# Tuning a nanobody against tbc-8

The starting design is a 125-residue nanobody that lays all three CDR loops across a largely helical face of tbc-8, a Rab GTPase-activating protein from *Caenorhabditis elegans*.

Target: INTKEVRRMAWPYLLGLFEWNESPESRLEQFTSQYWQDIEEWRVLEAEVRRRDEEAFRAARARKAASPVREESCDVFEDPNEPTCSQHYDRENLITLFRANLHRIDKDVERCDRNLMFFSNKDNLESLRRVMYTYVRRNLEEGYTQGMCDLLAPLLVTFEDEALTLECFSLLMLRQRGKFPQRPGMSKCLLNLRSLIQVVDPQIYALISDIDYAQALSFAFRWFLLDFKRELSYECTYKVWEVIWAAQ

Starting nanobody: EVQLVESGGRLVRTGGSLRLSCAASGFTFDWYAMGWFRQAPGKEREVVAAISRSGDSTWHADFVKGRFTISRDNAKNTVYLQMNSLKPEDTAVYYCAADFLYGEDLYTPSAYDYWGQGTQVTVSS

Numbering is sequential along each chain and follows no antibody scheme. CDR1 reaches target Arg50, Glu110 and Arg129, CDR2 hydrogen-bonds to target Glu54 and rests on Phe57, and CDR3 covers target Ala60, Arg61 and Lys107. All structures and outcomes here are computed, so experiments might disagree.

Each variant modifies the best design so far, the incumbent. Changed residues are always the binder's.

## Arg53Trp and Leu101Ser

Problem: Arg53 sits near the like-charged target Arg50, while Leu101 has no lasting contact. Is this variant a predicted upgrade or downgrade for binding?

Solution: An upgrade, and it becomes the incumbent. Trp53 lies against target Arg50 and Asp53, hydrogen-bonding to Glu54 and the Arg50 backbone. Ser101 stays unengaged. Trading repulsion for packing probably helps, though neither change is tested alone.

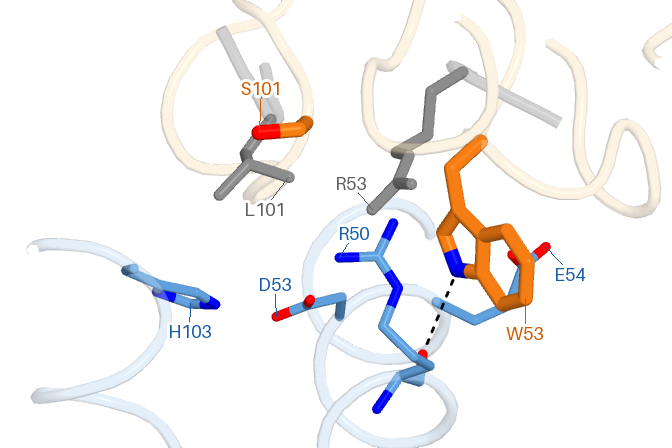
Arg53Trp and Leu101Ser with target Arg50, Asp53, Glu54 and His103; old side chains are gray, new ones orange and target residues blue. These views use one predicted model apiece and draw its polar contacts as dashes; only those that persist from model to model count as bonds in the text.

## Gly103Ala

Problem: Gly103 only grazes target Ala56, Phe57, Ala60 and Arg63. Would alanine be a gain or a loss for modelled binding?

Solution: A loss, so glycine stays. Ala103 brushes only target Arg63. The loop may need glycine's flexibility or lack room for a methyl group.

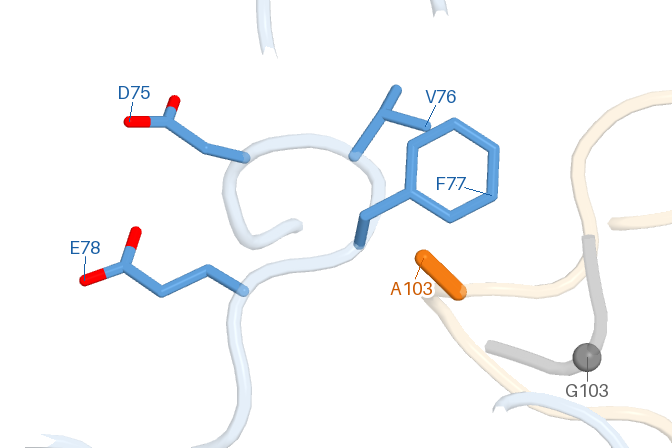
Gly103Ala, with the old binder laid onto the new pose and target Asp75, Val76, Phe77 and Glu78 drawn.

## Ala33Val

Problem: Ala33 rests on target Phe57. Is predicted binding preserved, improved or reduced with valine?

Solution: Reduced, and the change is dropped. Val33 still meets target Phe57, but binder Trp53 loses its hold on target Arg50. The branched, nonpolar side chain may nudge the neighbouring loop.

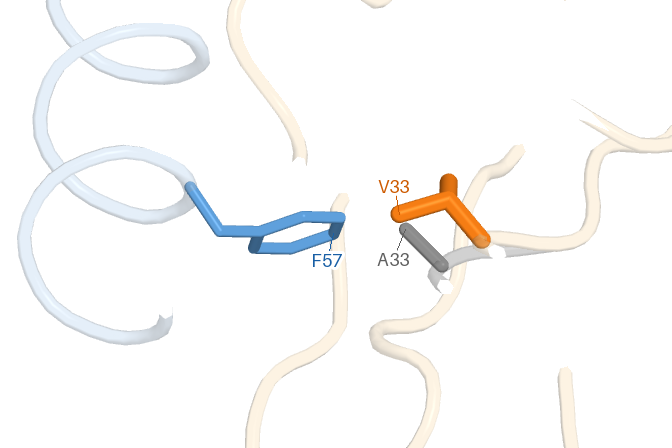
Ala33Val beside target Phe57.

## Ala33Thr

Problem: Threonine now replaces the same alanine against target Phe57. Is this variant expected to outperform the incumbent at binding?

Solution: Yes, and it takes over. Thr33 keeps the contact, and binder Tyr32 gains a hydrogen bond to target Glu110. Threonine resembles valine in shape, so its polar hydroxyl likely makes the difference.

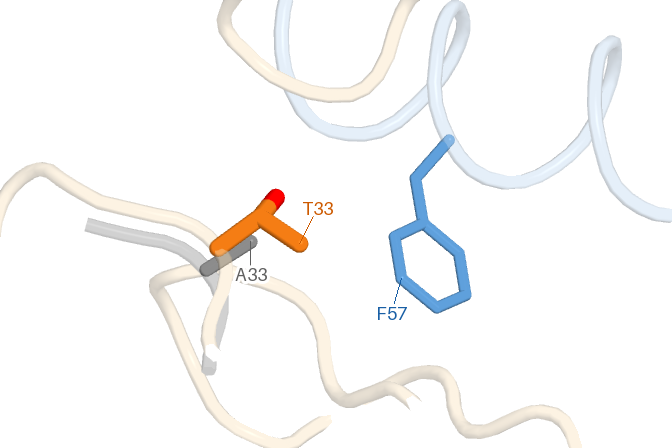
Ala33Thr beside target Phe57.

## Thr28Asn and Trp53Glu

Problem: Thr28 hydrogen-bonds to target Glu110, Glu126 and Arg129, and Trp53 engages target Arg50 and Glu54. Do these changes impair computed binding?

Solution: Yes, severely, and both are discarded. The pose shifts, Asn28 bonds only to target Glu110, and Glu53 faces the acidic target Asp53 and Glu54. Repulsion and lost hydrogen bonds may both contribute.

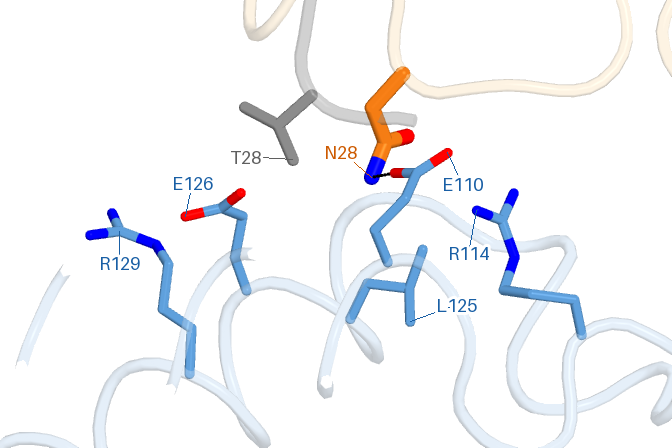
Thr28Asn with target Glu110, Arg114, Leu125, Glu126 and Arg129.

## Ser57Trp

Problem: Ser57 touches target Phe57 and bonds to target Glu54 through both backbone and side chain. How does tryptophan rate for predicted binding?

Solution: Very harmful, most likely, so serine stays. No reliable pose emerges, leaving the new contacts unknown. A bulky ring plausibly cannot fit this small polar site.

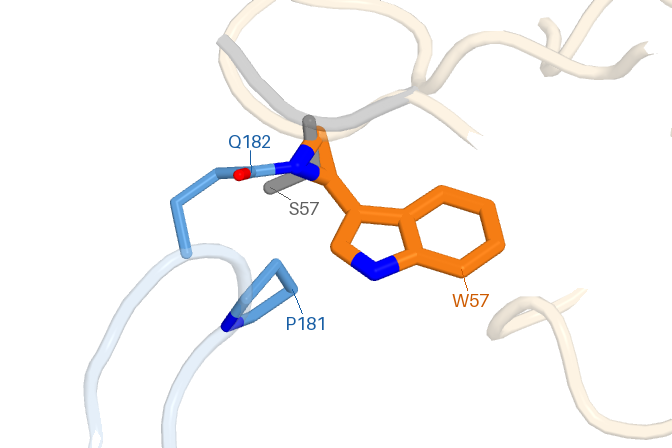
Ser57Trp, with the old binder laid onto the new pose and target Pro181 and Gln182 drawn.

## Thr28Arg and Thr33Ser

Problem: Thr28 bonds to target Glu110, Glu126 and Arg129, while Thr33 leans on target Phe57. For modelled binding, is this variant an upgrade or a downgrade?

Solution: An upgrade, and both changes carry forward. Arg28 forms a salt bridge with target Glu126 and lies along target Arg129 despite their like charges. Ser33 still touches target Phe57. The bridge is a plausible cause, but serine's share is not isolated.

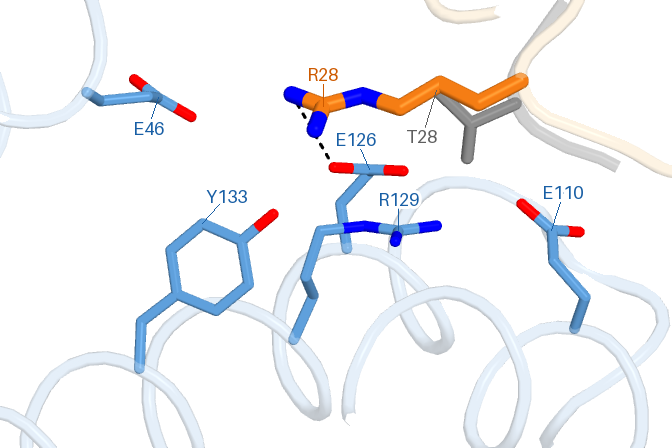
Thr28Arg with target Glu46, Glu110, Glu126, Arg129 and Tyr133.

## Ser33Ala and Phe100Trp

Problem: Ser33 contacts target Phe57, and Phe100 holds target Lys107 by packing and a backbone hydrogen bond. Would these changes be a gain or a loss for predicted binding?

Solution: Neither one, so the incumbent stands. Trp100 settles against target Arg99, Leu102, His103 and Asp106, but Ala33 disengages and binder Tyr102 loses packing with target Asp53 and His103. Gains and losses seem to cancel.

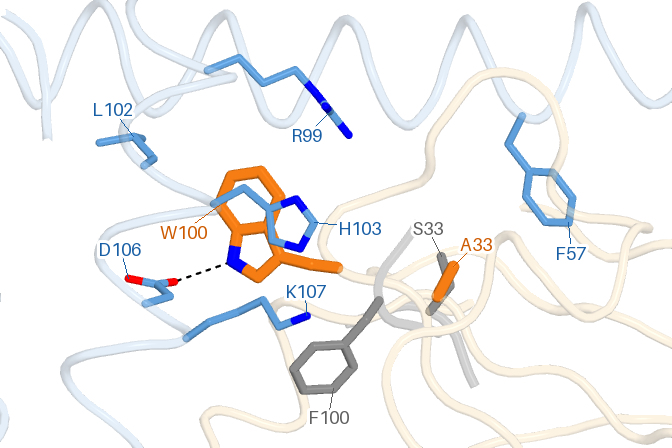
Phe100Trp and Ser33Ala with target Phe57, Arg99, Leu102, His103, Asp106 and Lys107.

## Tyr102Leu

Problem: Tyr102 lies against target Asp53, His103 and Lys107, with hydrogen bonds to Arg99 and His103. Does leucine preserve, improve or reduce computed binding?

Solution: It reduces it, and tyrosine stays. Leu102 touches target Asp53 and Arg99 and bonds to the Phe57 backbone, but gives up His103 and Lys107. The longer, polar ring probably spans this site better.

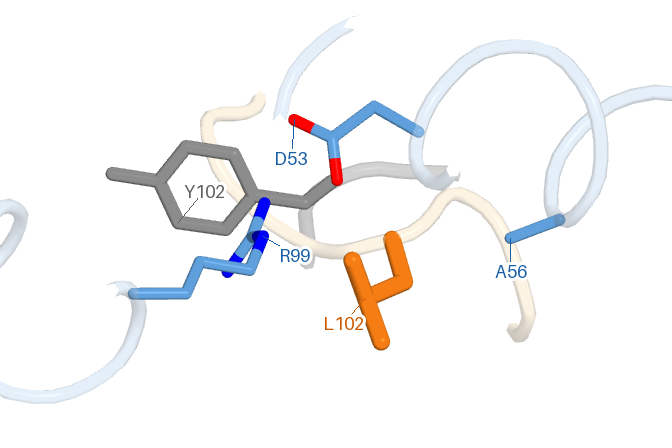
Tyr102Leu, with the old binder laid onto the new pose and target Asp53, Ala56 and Arg99 drawn.

## Ser33Ala and Asp56Glu

Problem: Ser33 meets target Phe57, and Asp56 sits near the like-charged target Glu54. Does this variant outperform the incumbent at predicted binding?

Solution: No, they perform alike, and the incumbent remains. Ala33 keeps its contact. Glu56 gains a salt bridge to target Arg58 yet stays near target Glu54, and contacts lost elsewhere may offset the bridge.

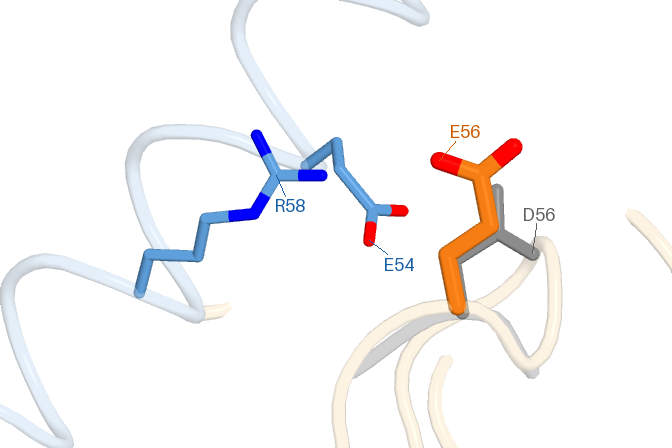
Asp56Glu with target Glu54 and Arg58.

## Ser33Ala and Tyr107Trp

Problem: Ser33 touches target Phe57, while Tyr107 rests on target Ala60 and Lys64 and bonds to the Ala60 backbone. Do these changes impair modelled binding?

Solution: Yes, so neither is kept. Trp107 covers target Ala60, Arg61 and Lys64 without that hydrogen bond, and Ala33 disengages. Because the other Ser33Ala variants hold level, suspicion falls on tryptophan, though it is not tested alone.

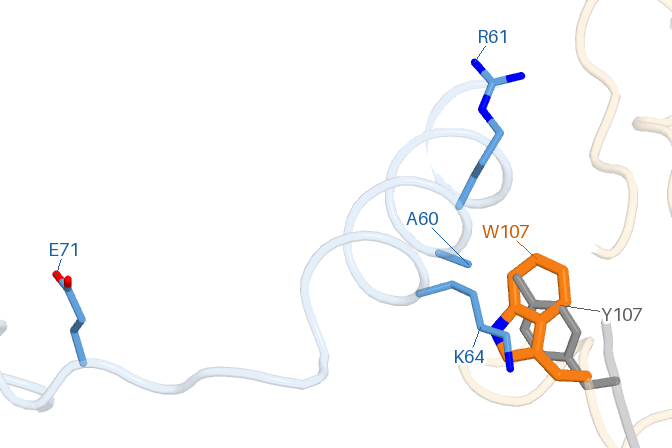
Tyr107Trp with target Ala60, Arg61, Lys64 and Glu71.

## Ala98Arg, Phe100Glu and Leu106Phe

Problem: Ala98 has no stable contact, Phe100 leans on target Lys107, and Leu106 covers target Phe57, Ala60 and Arg61. How does this trio rate for predicted binding?

Solution: Slightly beneficial, most likely, and it becomes the incumbent. Salt bridges join Arg98 to target Glu110 and Glu100 to target Lys107, while Phe106 keeps leucine's partners. Charge pairing may explain the edge, but no single change can be credited.

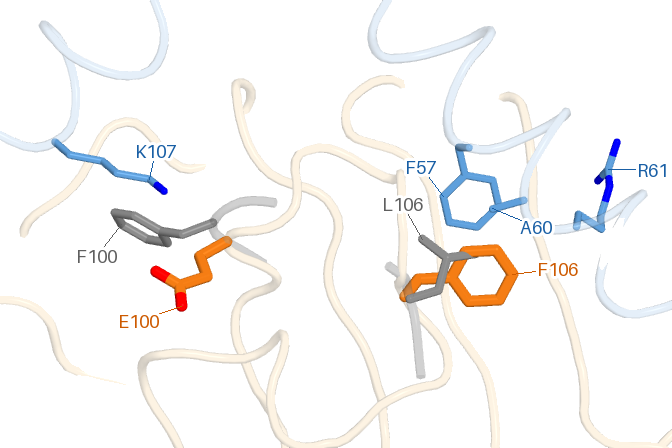
Leu106Phe and Phe100Glu with target Phe57, Ala60, Arg61 and Lys107.

## Ala50Phe and Trp59Gln

Problem: Ala50 abuts target Phe57, and Trp59 spreads over target Phe57, Arg61 and Lys64. Is this variant an upgrade or a downgrade for computed binding?

Solution: A large downgrade, and it is dropped. Phe50 still meets target Phe57, but Gln59 retains only target Arg61. Crowding at one position and lost aromatic surface at the other could both matter.

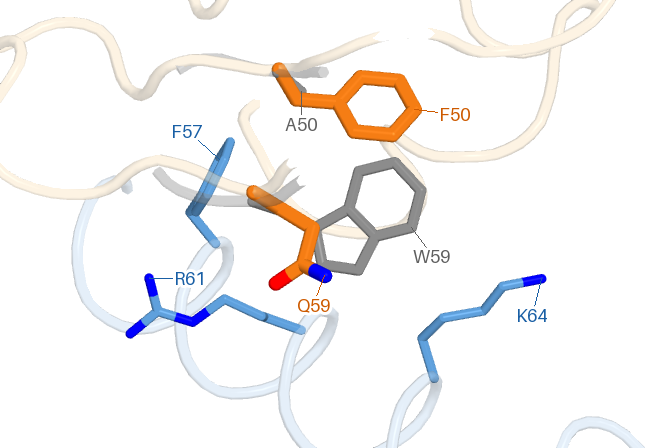
Trp59Gln and Ala50Phe with target Phe57, Arg61 and Lys64.

## Arg28Trp, Ala50Ile and Tyr107Gln

Problem: Arg28 now pairs with target Asp106 and hydrogen-bonds to target Tyr133. Ala50 touches target Phe57, and Tyr107 target Ala60 and Lys64. Would these changes be a gain or a loss for predicted binding?

Solution: A large loss, so the incumbent stands. Trp28 lies against target Val109, Glu110, Leu125 and Arg129 but forfeits the salt bridge. Ile50 keeps target Phe57, and Gln107 reaches only target Lys64. Lost charge, crowding and thinner packing are all possible causes.

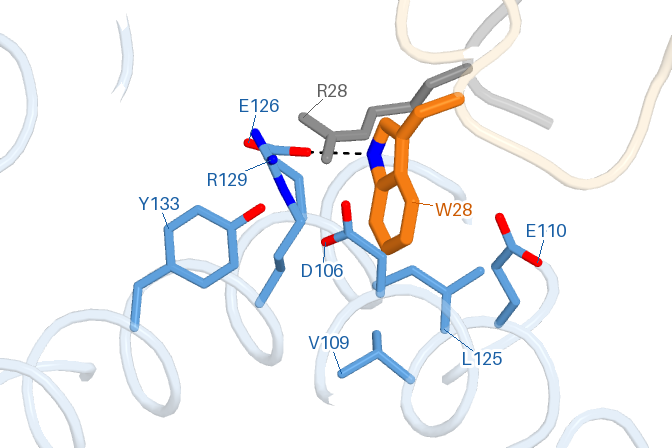
Arg28Trp with target Asp106, Val109, Glu110, Leu125, Glu126, Arg129 and Tyr133.

## The resulting design

The best design carries Thr28Arg, Ala33Ser, Arg53Trp, Ala98Arg, Phe100Glu, Leu101Ser and Leu106Phe, and is predicted to bind far better than the start.

Final nanobody: EVQLVESGGRLVRTGGSLRLSCAASGFRFDWYSMGWFRQAPGKEREVVAAISWSGDSTWHADFVKGRFTISRDNAKNTVYLQMNSLKPEDTAVYYCARDESYGEDFYTPSAYDYWGQGTQVTVSS

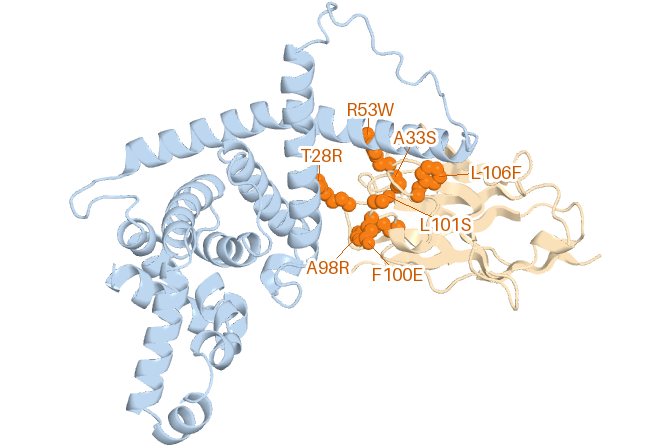
The final complex, with the target pale blue, the binder pale orange and side chains that differ from the start as orange spheres.

## What this target wants

Around target Phe57, the predictions favor small binder residues (Ala50, Ser57, and serine or threonine at 33) flanked by the larger Trp59 and Phe106. They also favor binder Trp53 against target Arg50, glycine at binder position 103, and tyrosines at 102 and 107.

Elsewhere the favored design matches polar partners. Binder Ser52, Ser54 and Ser57 hydrogen-bond to target Glu54, while binder Arg28, Arg98 and Glu100 pair with target Asp106, Glu110 and Lys107, respectively.

Single changes argue against binder Val33, Trp57, Leu102 and Ala103. Combined changes suggest, less firmly, avoiding either charge at binder position 53, bulk at 50, and the loss of Arg28, Trp59 or Tyr107.